Mutating a nanobody against an Actinomycetes CBS domain-containing protein

The surface that this nanobody covers on its target, a CBS domain-containing protein from Actinomycetes, consists mostly of loops, with a little helix and strand. All structures here are computed, and every gain or loss of binding is likewise a prediction with no measurement behind it.

Target sequence: MTTCPGRSTGSPATSPLRAPPPTPPTIGRRLRHDVATVGPQEPIARARARMASSGYRVALVITADDVLLGRLRADIFDGDPDSAAAAVDLDRPVAEVMEPGPSTLRPHETTATVRARLQDRGLTYALVTDPDGRLLGTVHRGDL

Starting nanobody: EVQLVESGGGLVQAGGSLRLSCVASGITISSGALAWYRQPPGNERDWVATIVRSSTYYADSVKGRFTVSRDNAKNTLYLQMNSLEPEDTATYYCWDFPNKIWGQGTLVTVSS

Folding the sequences together gives this model.
């Protein structure tokens, strides 16, 4: 066993100085904050504009107090534009068309665990919330 | 186990009022986000209203006519529906965002 000498005064005996093991890195330190957000009563047109500006194909639906309610995917705009059945009424509130209650992670989960989970499920990102359901950000597989 | 049970639906004439209840068991509703949705006959489920803490949000079609509230002591979500129209005819469901569960639904029929 290799012992690390401690800082002891006047003693020939050395005690190993051991730093505590490092805390495993957590996803709470790897959050992005640039995914588009919208309020639940804002029109779908606003969400589309914010997705376009952000470069993400999702918008997160949050309350004024940042409580996460849902997720809107740009897939709703991918229908045939020449079909009346594909036409989305852009004046409707986003809460009417969003995916309600998307799955979330907590910020204290380790990066190793979350990376493995995202890879196993074929996902590129996850949503991270606090205990009150407030959105803290997103964590992306490429950042883990 | 977590359950949501809706009640208070029925037949009512246009212009009338109903109060729906959604009783939760196995969870405490005071800290979570909850919603009412409705499914008109032959149509997809539509959002009606959401309550988060003290904040409420409404679909445009019901704003000013419907009020969502909760009674934390009774662990119950309410939907007060006034000035009902035939277009409000639907099965009404409550939804719990954290646990991702639906209630069984309660039918509201508004006749002209």
């Amino acid at each position: 066993m290799t012992t690390c000498p401690g800082r002891s005064t006047g003693s020939p005996a050395t005690s190993p100085l051991r730093a505590p093991p490092p805390t495993p890195p957590t996803i709470g330190r790897r959050l992005r904050h640039d995914v588009a957000t919208v309020g639940p009563q804002e029109p779908i047109a606003r969400a589309r504009a914010r997705m376009a500006s952000s470069g993400y194909r999702v918008a997160l639906v949050i309350t004024a107090d940042d409580v996460l309610l849902g997720r809107l995917r740009a897939d709703i705009f991918d229908g045939d534009p020449d079909s009346a059945a594909a036409a989305v009424d852009l004046d409707r509130p986003v809460a009417e068309v969003m995916e309600p209650g998307p799955s979330t992670l907590r910020p204290h989960e380790t990066t190793a665990t979350v990376r493995a989970r995202l890879q196993d499920r074929g996902l590129t990102y996850a949503l991270v919330t606090d205990p009150d359901g407030r959105l803290l950000g997103t964590v992306h597989r490429g950042d883990l | 186990e977590v359950q949501l049970v809706e009640s208070g639906g029925g037949l009512v004439q246009a212009g009338g009022s109903l109060r729906l209840s959604c009783v939760a068991s196995g969870i405490t509703i005071s800290s979570g986000a909850l919603a009412w949705y409705r499914q008109p006959p032959g149509n997809e489920r539509d959002w009606v209203a959401t309550i988060v803490r003290s904040s409420t949000y409404y679909a445009d079609s019901v704003k000013g006519r419907f009020t969502v509230s909760r009674d934390n002591a009774k662990n119950t979500l309410y939907l007060q529906m006034n000035s009902l129209e035939p277009e409000d005819t639907a099965t009404y469901y409550c939804w719990d965002f954290p646990n991702k569960i639906w209630g069984q639904g309660t039918l509201v029929t508004v006749s002209s």

Residues are numbered sequentially along each chain, not by an antibody scheme. Mutations are always in the binder, whose three variable loops are CDR1, CDR2 and CDR3. Each variant is built on and compared with the incumbent, the best design so far, and its mutations carry forward only if it takes that place.

What does Y57L, in CDR2, do to the starting design?

Result: The variant is predicted to bind better and becomes the incumbent. The starting design has no reliable placement on the target, whereas L57 rests against target P40 and Q41. Leucine plausibly suits the nonpolar proline ring, though the contacts do not show why tyrosine fares worse here.

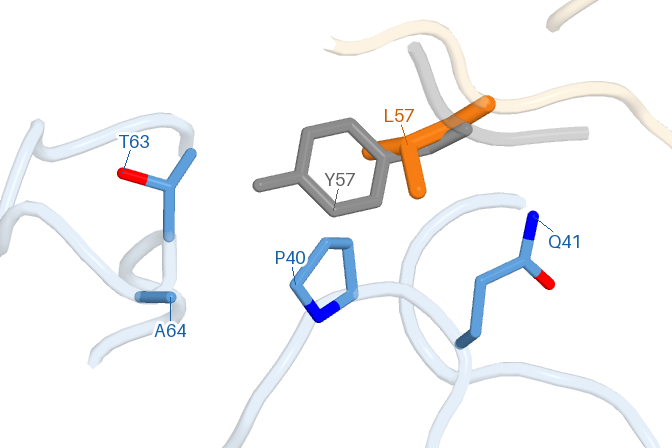
Y57L beside target P40, Q41, T63 and A64, with the old side chain gray, the new one orange and target residues blue. Dashes in these pictures mark polar contacts in a single prediction; a bond that most other predictions lack is treated as absent in the text.

How does L57P fare at the same position?

Result: It underperforms in silico, so leucine stays. The fit against target P40 and Q41 gives way to an uncertain pose. Proline restricts the backbone and lacks an amide hydrogen, which may distort this part of CDR2.

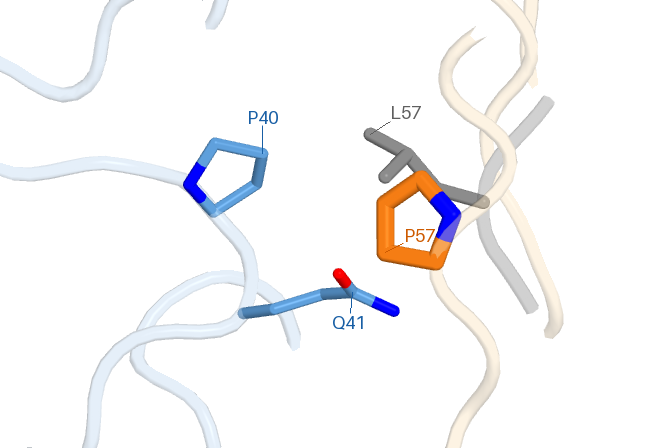
L57P beside target P40 and Q41.

What happens when K100Y puts an aromatic ring in CDR3?

Result: Predicted binding is about the same, and K100 is kept. Lysine lies against target G101 and P102. Tyrosine also reaches target S103, while binder W102 picks up target P100. Extra contact does not necessarily make a better design.

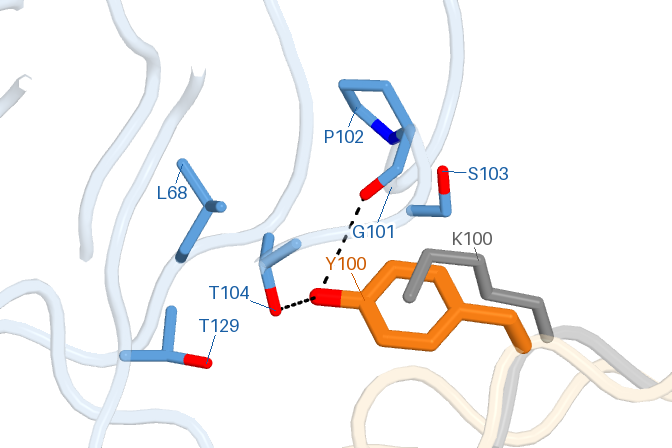
K100Y near target L68, G101, P102 and S103.

How does CDR2 respond to V52Y?

Result: The modelled interaction gets weaker, and valine remains. V52 sits against target V67, a pairing of small hydrophobic side chains, but the tyrosine variant cannot be placed with confidence. The ring may be too bulky for this spot.

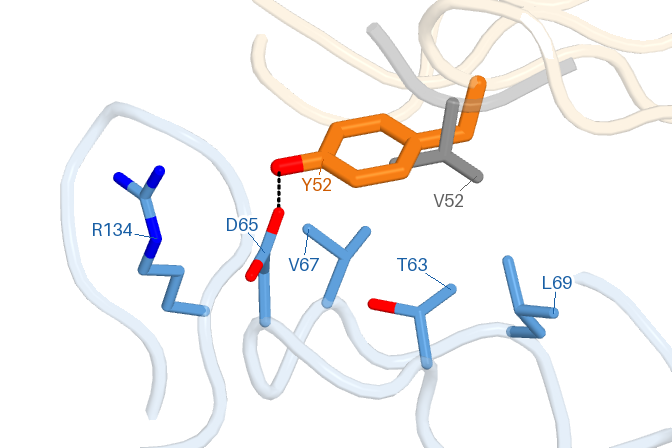
V52Y among target T63, D65, V67, L69 and R134.

What is the combined effect of A33P in CDR1, A59E in CDR2 and K100F in CDR3?

Result: The variant is predicted to bind far worse and is dropped. In the incumbent, A33 grazes target V67 and L69, A59 has no lasting contact, and K100 meets target G101 and P102. The variant has no dependable pose, and no single mutation can be blamed.

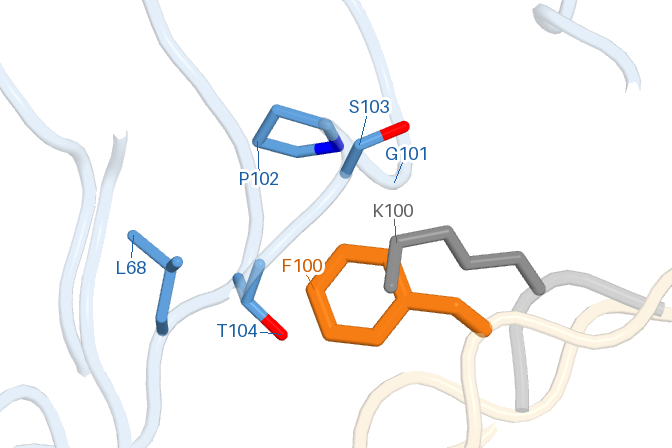
K100F near target L68, G101, P102, S103 and T104.

Does R53W, in CDR2, change the prediction?

Result: This variant underperforms in silico, leaving arginine in place. Binder R53 lies near target R134, so removing a positive charge might seem helpful, yet with tryptophan the pose becomes uncertain. The contacts do not explain the loss.

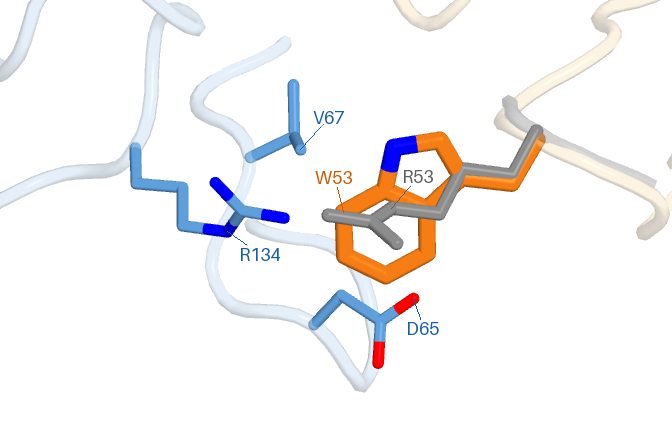
R53W laid onto the earlier design's pose, with target D65, V67 and R134.

What follows from A33E in CDR1?

Result: The modelled interaction gets much weaker, and alanine stays. A33 lightly touches target V67 and L69, while the glutamate variant finds no convincing placement. A longer, charged side chain is probably hard to accommodate beside these hydrophobic residues.

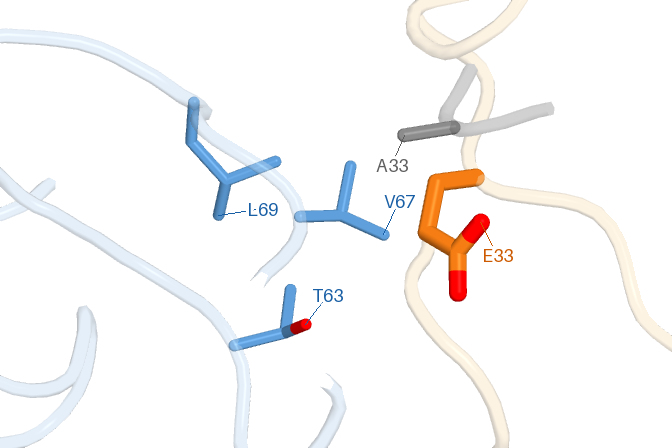
A33E beside target T63, V67 and L69.

And what of a glutamate in CDR2, through S55E?

Result: It outperforms the incumbent in silico and is carried forward. Neither serine nor glutamate holds a persistent contact with the target, so the contacts leave this gain unexplained.

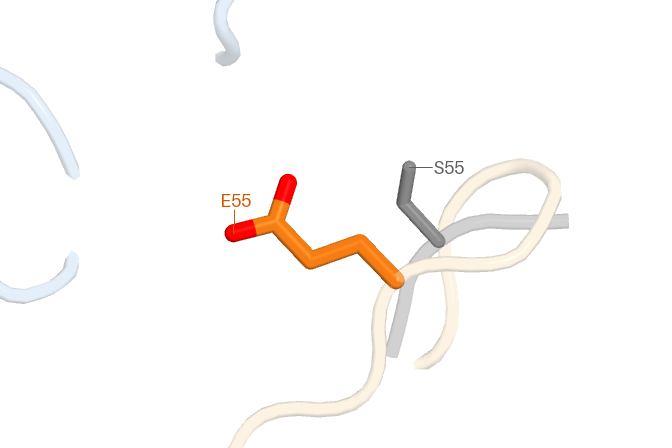
S55E, with no target residue close enough to be drawn.

How does P98Q, in CDR3, compare?

Result: The variant is predicted to bind far better and takes over as incumbent. P98 makes no lasting contact, whereas Q98 forms a hydrogen bond to the backbone of target P131. Glutamine's amide can donate a bond that proline cannot, and releasing the proline constraint may also help the loop settle.

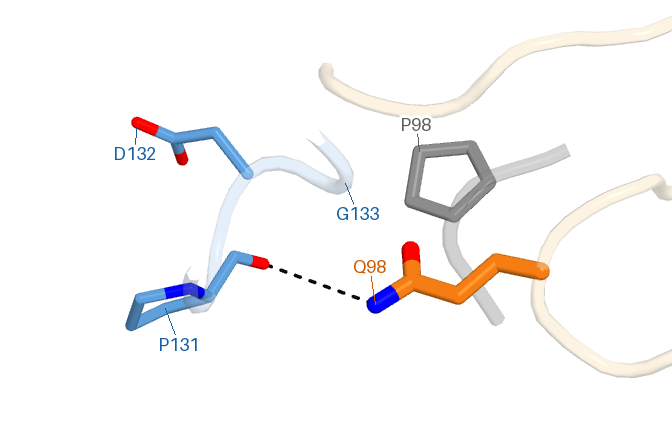
P98Q beside target P131, D132 and G133.

What happens when CDR2 takes T50S, L57S and Y58N together?

Result: Predicted binding is far worse, and none is kept. Beforehand, T50 brushes target L69, L57 lies on target P40 and Q41, and the backbone of Y58 hydrogen-bonds to target Q41. Afterwards there is no trustworthy pose. Lost nonpolar surface is a possible cause, but the individual effects cannot be separated.

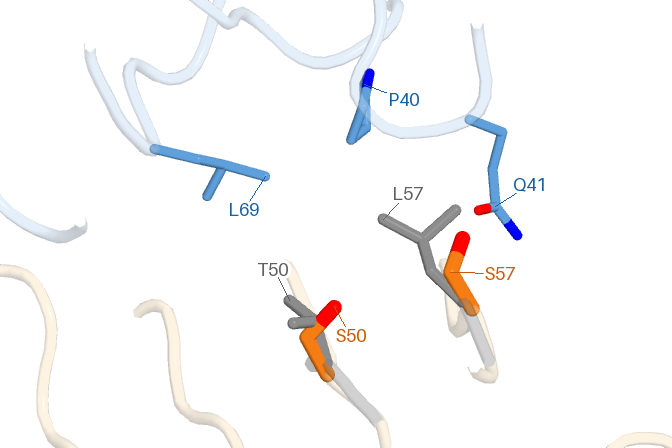
L57S and T50S laid onto the earlier design's pose, with target P40, Q41 and L69.

What comes of G32K in CDR1 with V52A and L57Y in CDR2?

Result: The modelled interaction gets stronger, and all three mutations enter the incumbent. Y57 keeps leucine's contacts with target P40 and Q41, adds target T63 and hydrogen-bonds to the backbone of target A64. Where V52 presses on target T63 and V67, A52 only skims T63. Binder position 32 has no stable contact either way. Elsewhere, binder T50 settles against target L69 and binder R53 against target D65, while binder E55 comes near the like charge of that aspartate.

Tyrosine at 57 thus loses to leucine in the starting design but belongs to a better design here. The smaller A52 may make room for it, although other positions have also changed and no mutation can take sole credit.

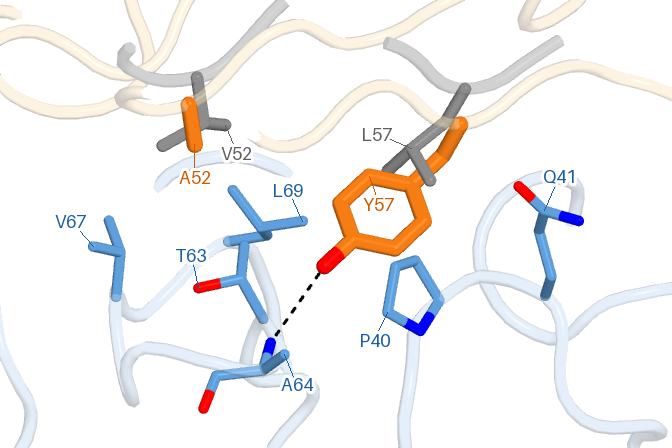
L57Y and V52A with target P40, Q41, T63, A64, V67 and L69.

Does the hydroxyl added by F97Y matter in CDR3?

Result: The variant performs about level with the incumbent in silico, so F97 stays. Both rings lie against target L69, M98 and P100. The shared ring probably does the work on this hydrophobic patch.

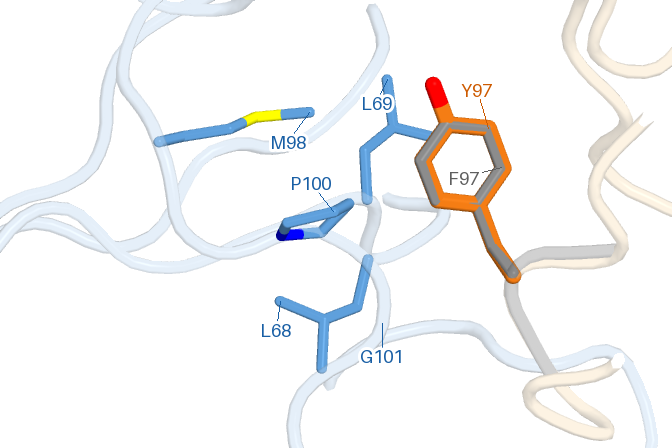
F97Y with target L68, L69, M98, P100 and G101.

How do Y57T and Y58F in CDR2 fare alongside F97L in CDR3?

Result: Together they are predicted to bind far worse and are discarded. The incumbent has Y57 on target P40, Q41, T63 and A64, the Y58 backbone bonded to target Q41, and F97 on the hydrophobic patch. The variant cannot be reliably placed, perhaps because it loses rings at two parts of the interface at once.

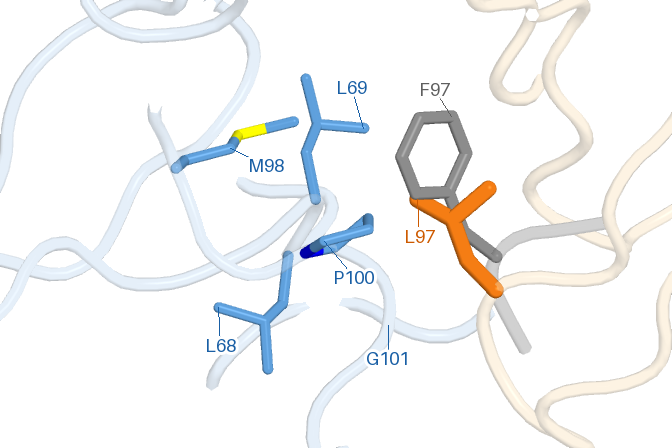
F97L with target L68, L69, M98, P100 and G101.

What if Y57T comes instead with S31G in CDR1 and K100L in CDR3?

Result: This combination underperforms by a wide margin in silico, and the incumbent stands. Of tyrosine's partners, T57 retains only target Q41. L100 still touches target G101 but lacks the hydrogen bond that K100 now makes to target S103, and G31 loses serine's faint touch on target D132. Binder A52 and E55 gain packing against target T63, binder S54 bonds to target D65, and E55 leaves that aspartate's charge behind, but these shifts apparently do not compensate.

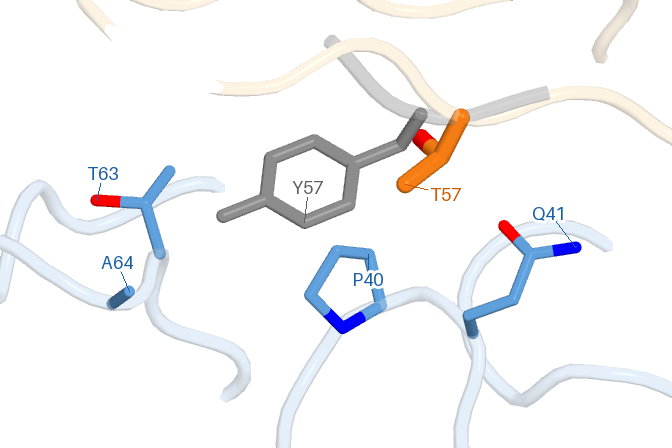
Y57T beside target P40, Q41, T63 and A64.

What does Y57T do alone?

Result: The modelled interaction gets weaker, so tyrosine is retained. T57 touches target P40 and Q41 but loses target T63 and the bond to the A64 backbone. Binder E55 takes up both contacts and no longer sits near target D65, which gains a hydrogen bond from binder S54 and loses its packing with binder R53. Threonine seems too short to cover this surface, even with its neighbors filling in.

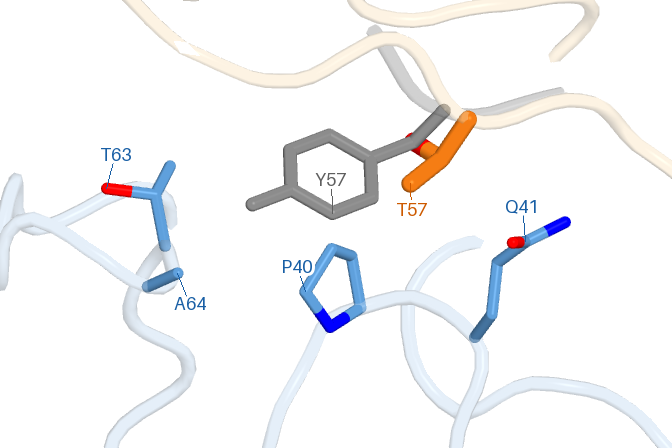
Y57T with target P40, Q41, T63 and A64.

And S31G alone?

Result: Predicted binding is essentially unchanged, and serine stays. The slight contact with target D132 disappears, binder A52 closes on target T63, and binder R53 stops packing against target D65. Since neither S31G nor Y57T alone matches the large loss seen when they accompany K100L, that mutation or the combination probably adds to the cost.

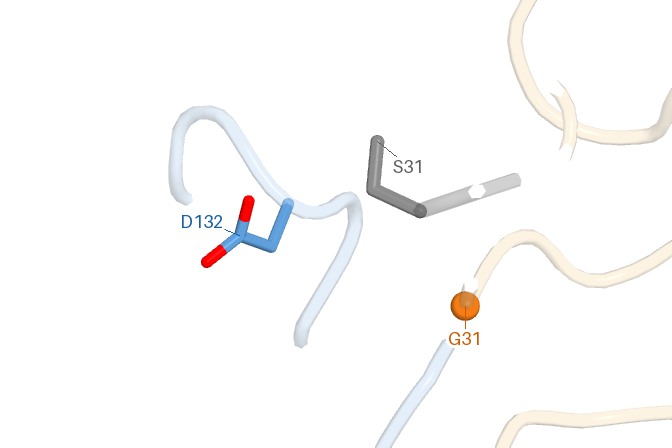
S31G beside target D132.

What is the effect of Y58D, which trades a CDR2 ring for an acid?

Result: The modelled interaction holds about steady, and Y58 is kept. Both residues hydrogen-bond to target Q41 through their backbone, which likely explains why so different a side chain is tolerated. Binder A52 also gains packing against target T63.

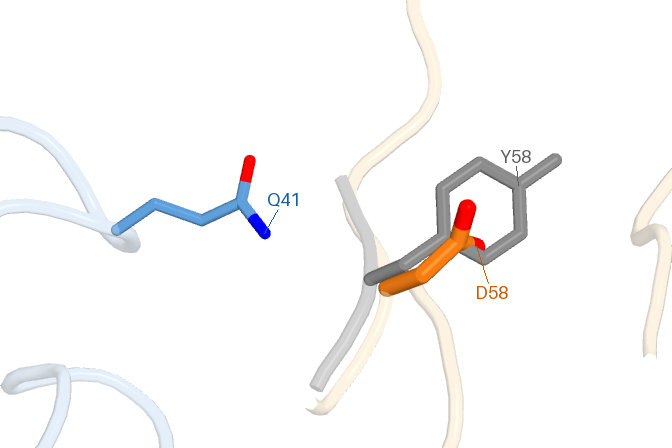
Y58D beside target Q41.

How does the design respond to E55Y in CDR2 with W95Y and F97N in CDR3?

Result: It is predicted to bind far worse, and the mutations are set aside. In the incumbent, W95 rests on target P100, F97 covers target L69, M98 and P100, and E55 is near target D65. The variant has no well-defined pose. A smaller ring and a polar asparagine probably cover the hydrophobic patch poorly, though none of these mutations is tested alone.

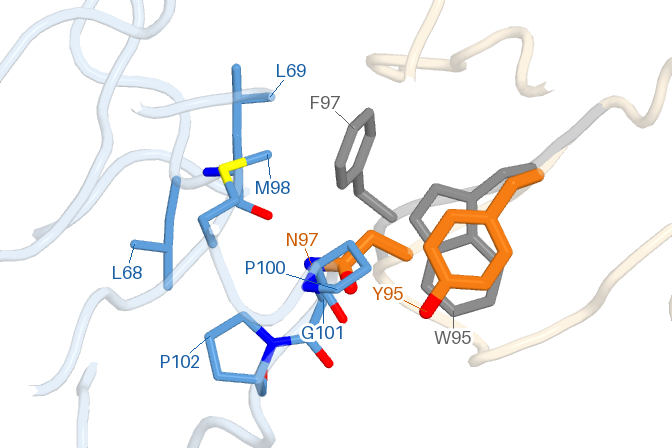
F97N and W95Y laid onto the earlier design's pose, with target residues including L69, M98 and P100.

The best design overall carries G32K, V52A, S55E and P98Q, with position 57 back at its original tyrosine. It is predicted to bind far better than the start, and its interface is modelled with confidence.

Final nanobody: EVQLVESGGGLVQAGGSLRLSCVASGITISSKALAWYRQPPGNERDWVATIARSETYYADSVKGRFTVSRDNAKNTLYLQMNSLEPEDTATYYCWDFQNKIWGQGTLVTVSS

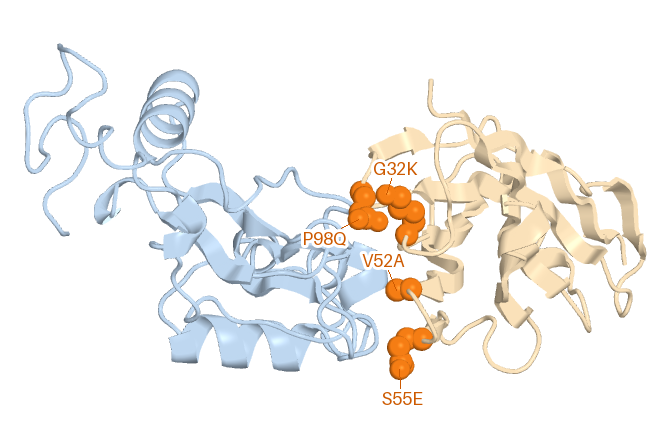
The whole final complex, with the target pale blue, the binder pale orange and side chains that differ from the start as orange spheres.

Against this target, the predictions favor aromatic cover for two patches. On one, binder F97 lies over target L69, M98 and P100, flanked by binder W95 on P100 and binder T50 on L69. Tyrosine serves about equally well at 97. On the other, binder Y57 spans target P40, Q41 and T63 and bonds to the A64 backbone. That preference depends on context: tyrosine beats threonine in the final background, with its small A52, but leucine beats tyrosine in the starting one. Framework residue W47 adds packing against target A95 and E96, though no variant tests it.

Around these patches, the predictions favor polar side chains. Glutamine at binder 98 gives the clearest single gain, bonding to the target P131 backbone when introduced and resting against target G133 in the final complex. Binder R53 forms a salt bridge with target D65, and binder K100 hydrogen-bonds to target S103, although tyrosine at 100 is tolerated in an earlier background. Binder position 58 appears to contribute through its backbone, while glutamate at 55 is favored for reasons the contacts do not reveal.

The single mutations argue against a negative charge at binder 33, a bulky ring at 52, tryptophan at 53, and proline or threonine at 57. The combined variants suggest, less directly, keeping an aromatic ring at 97 and not shrinking several packing side chains at once.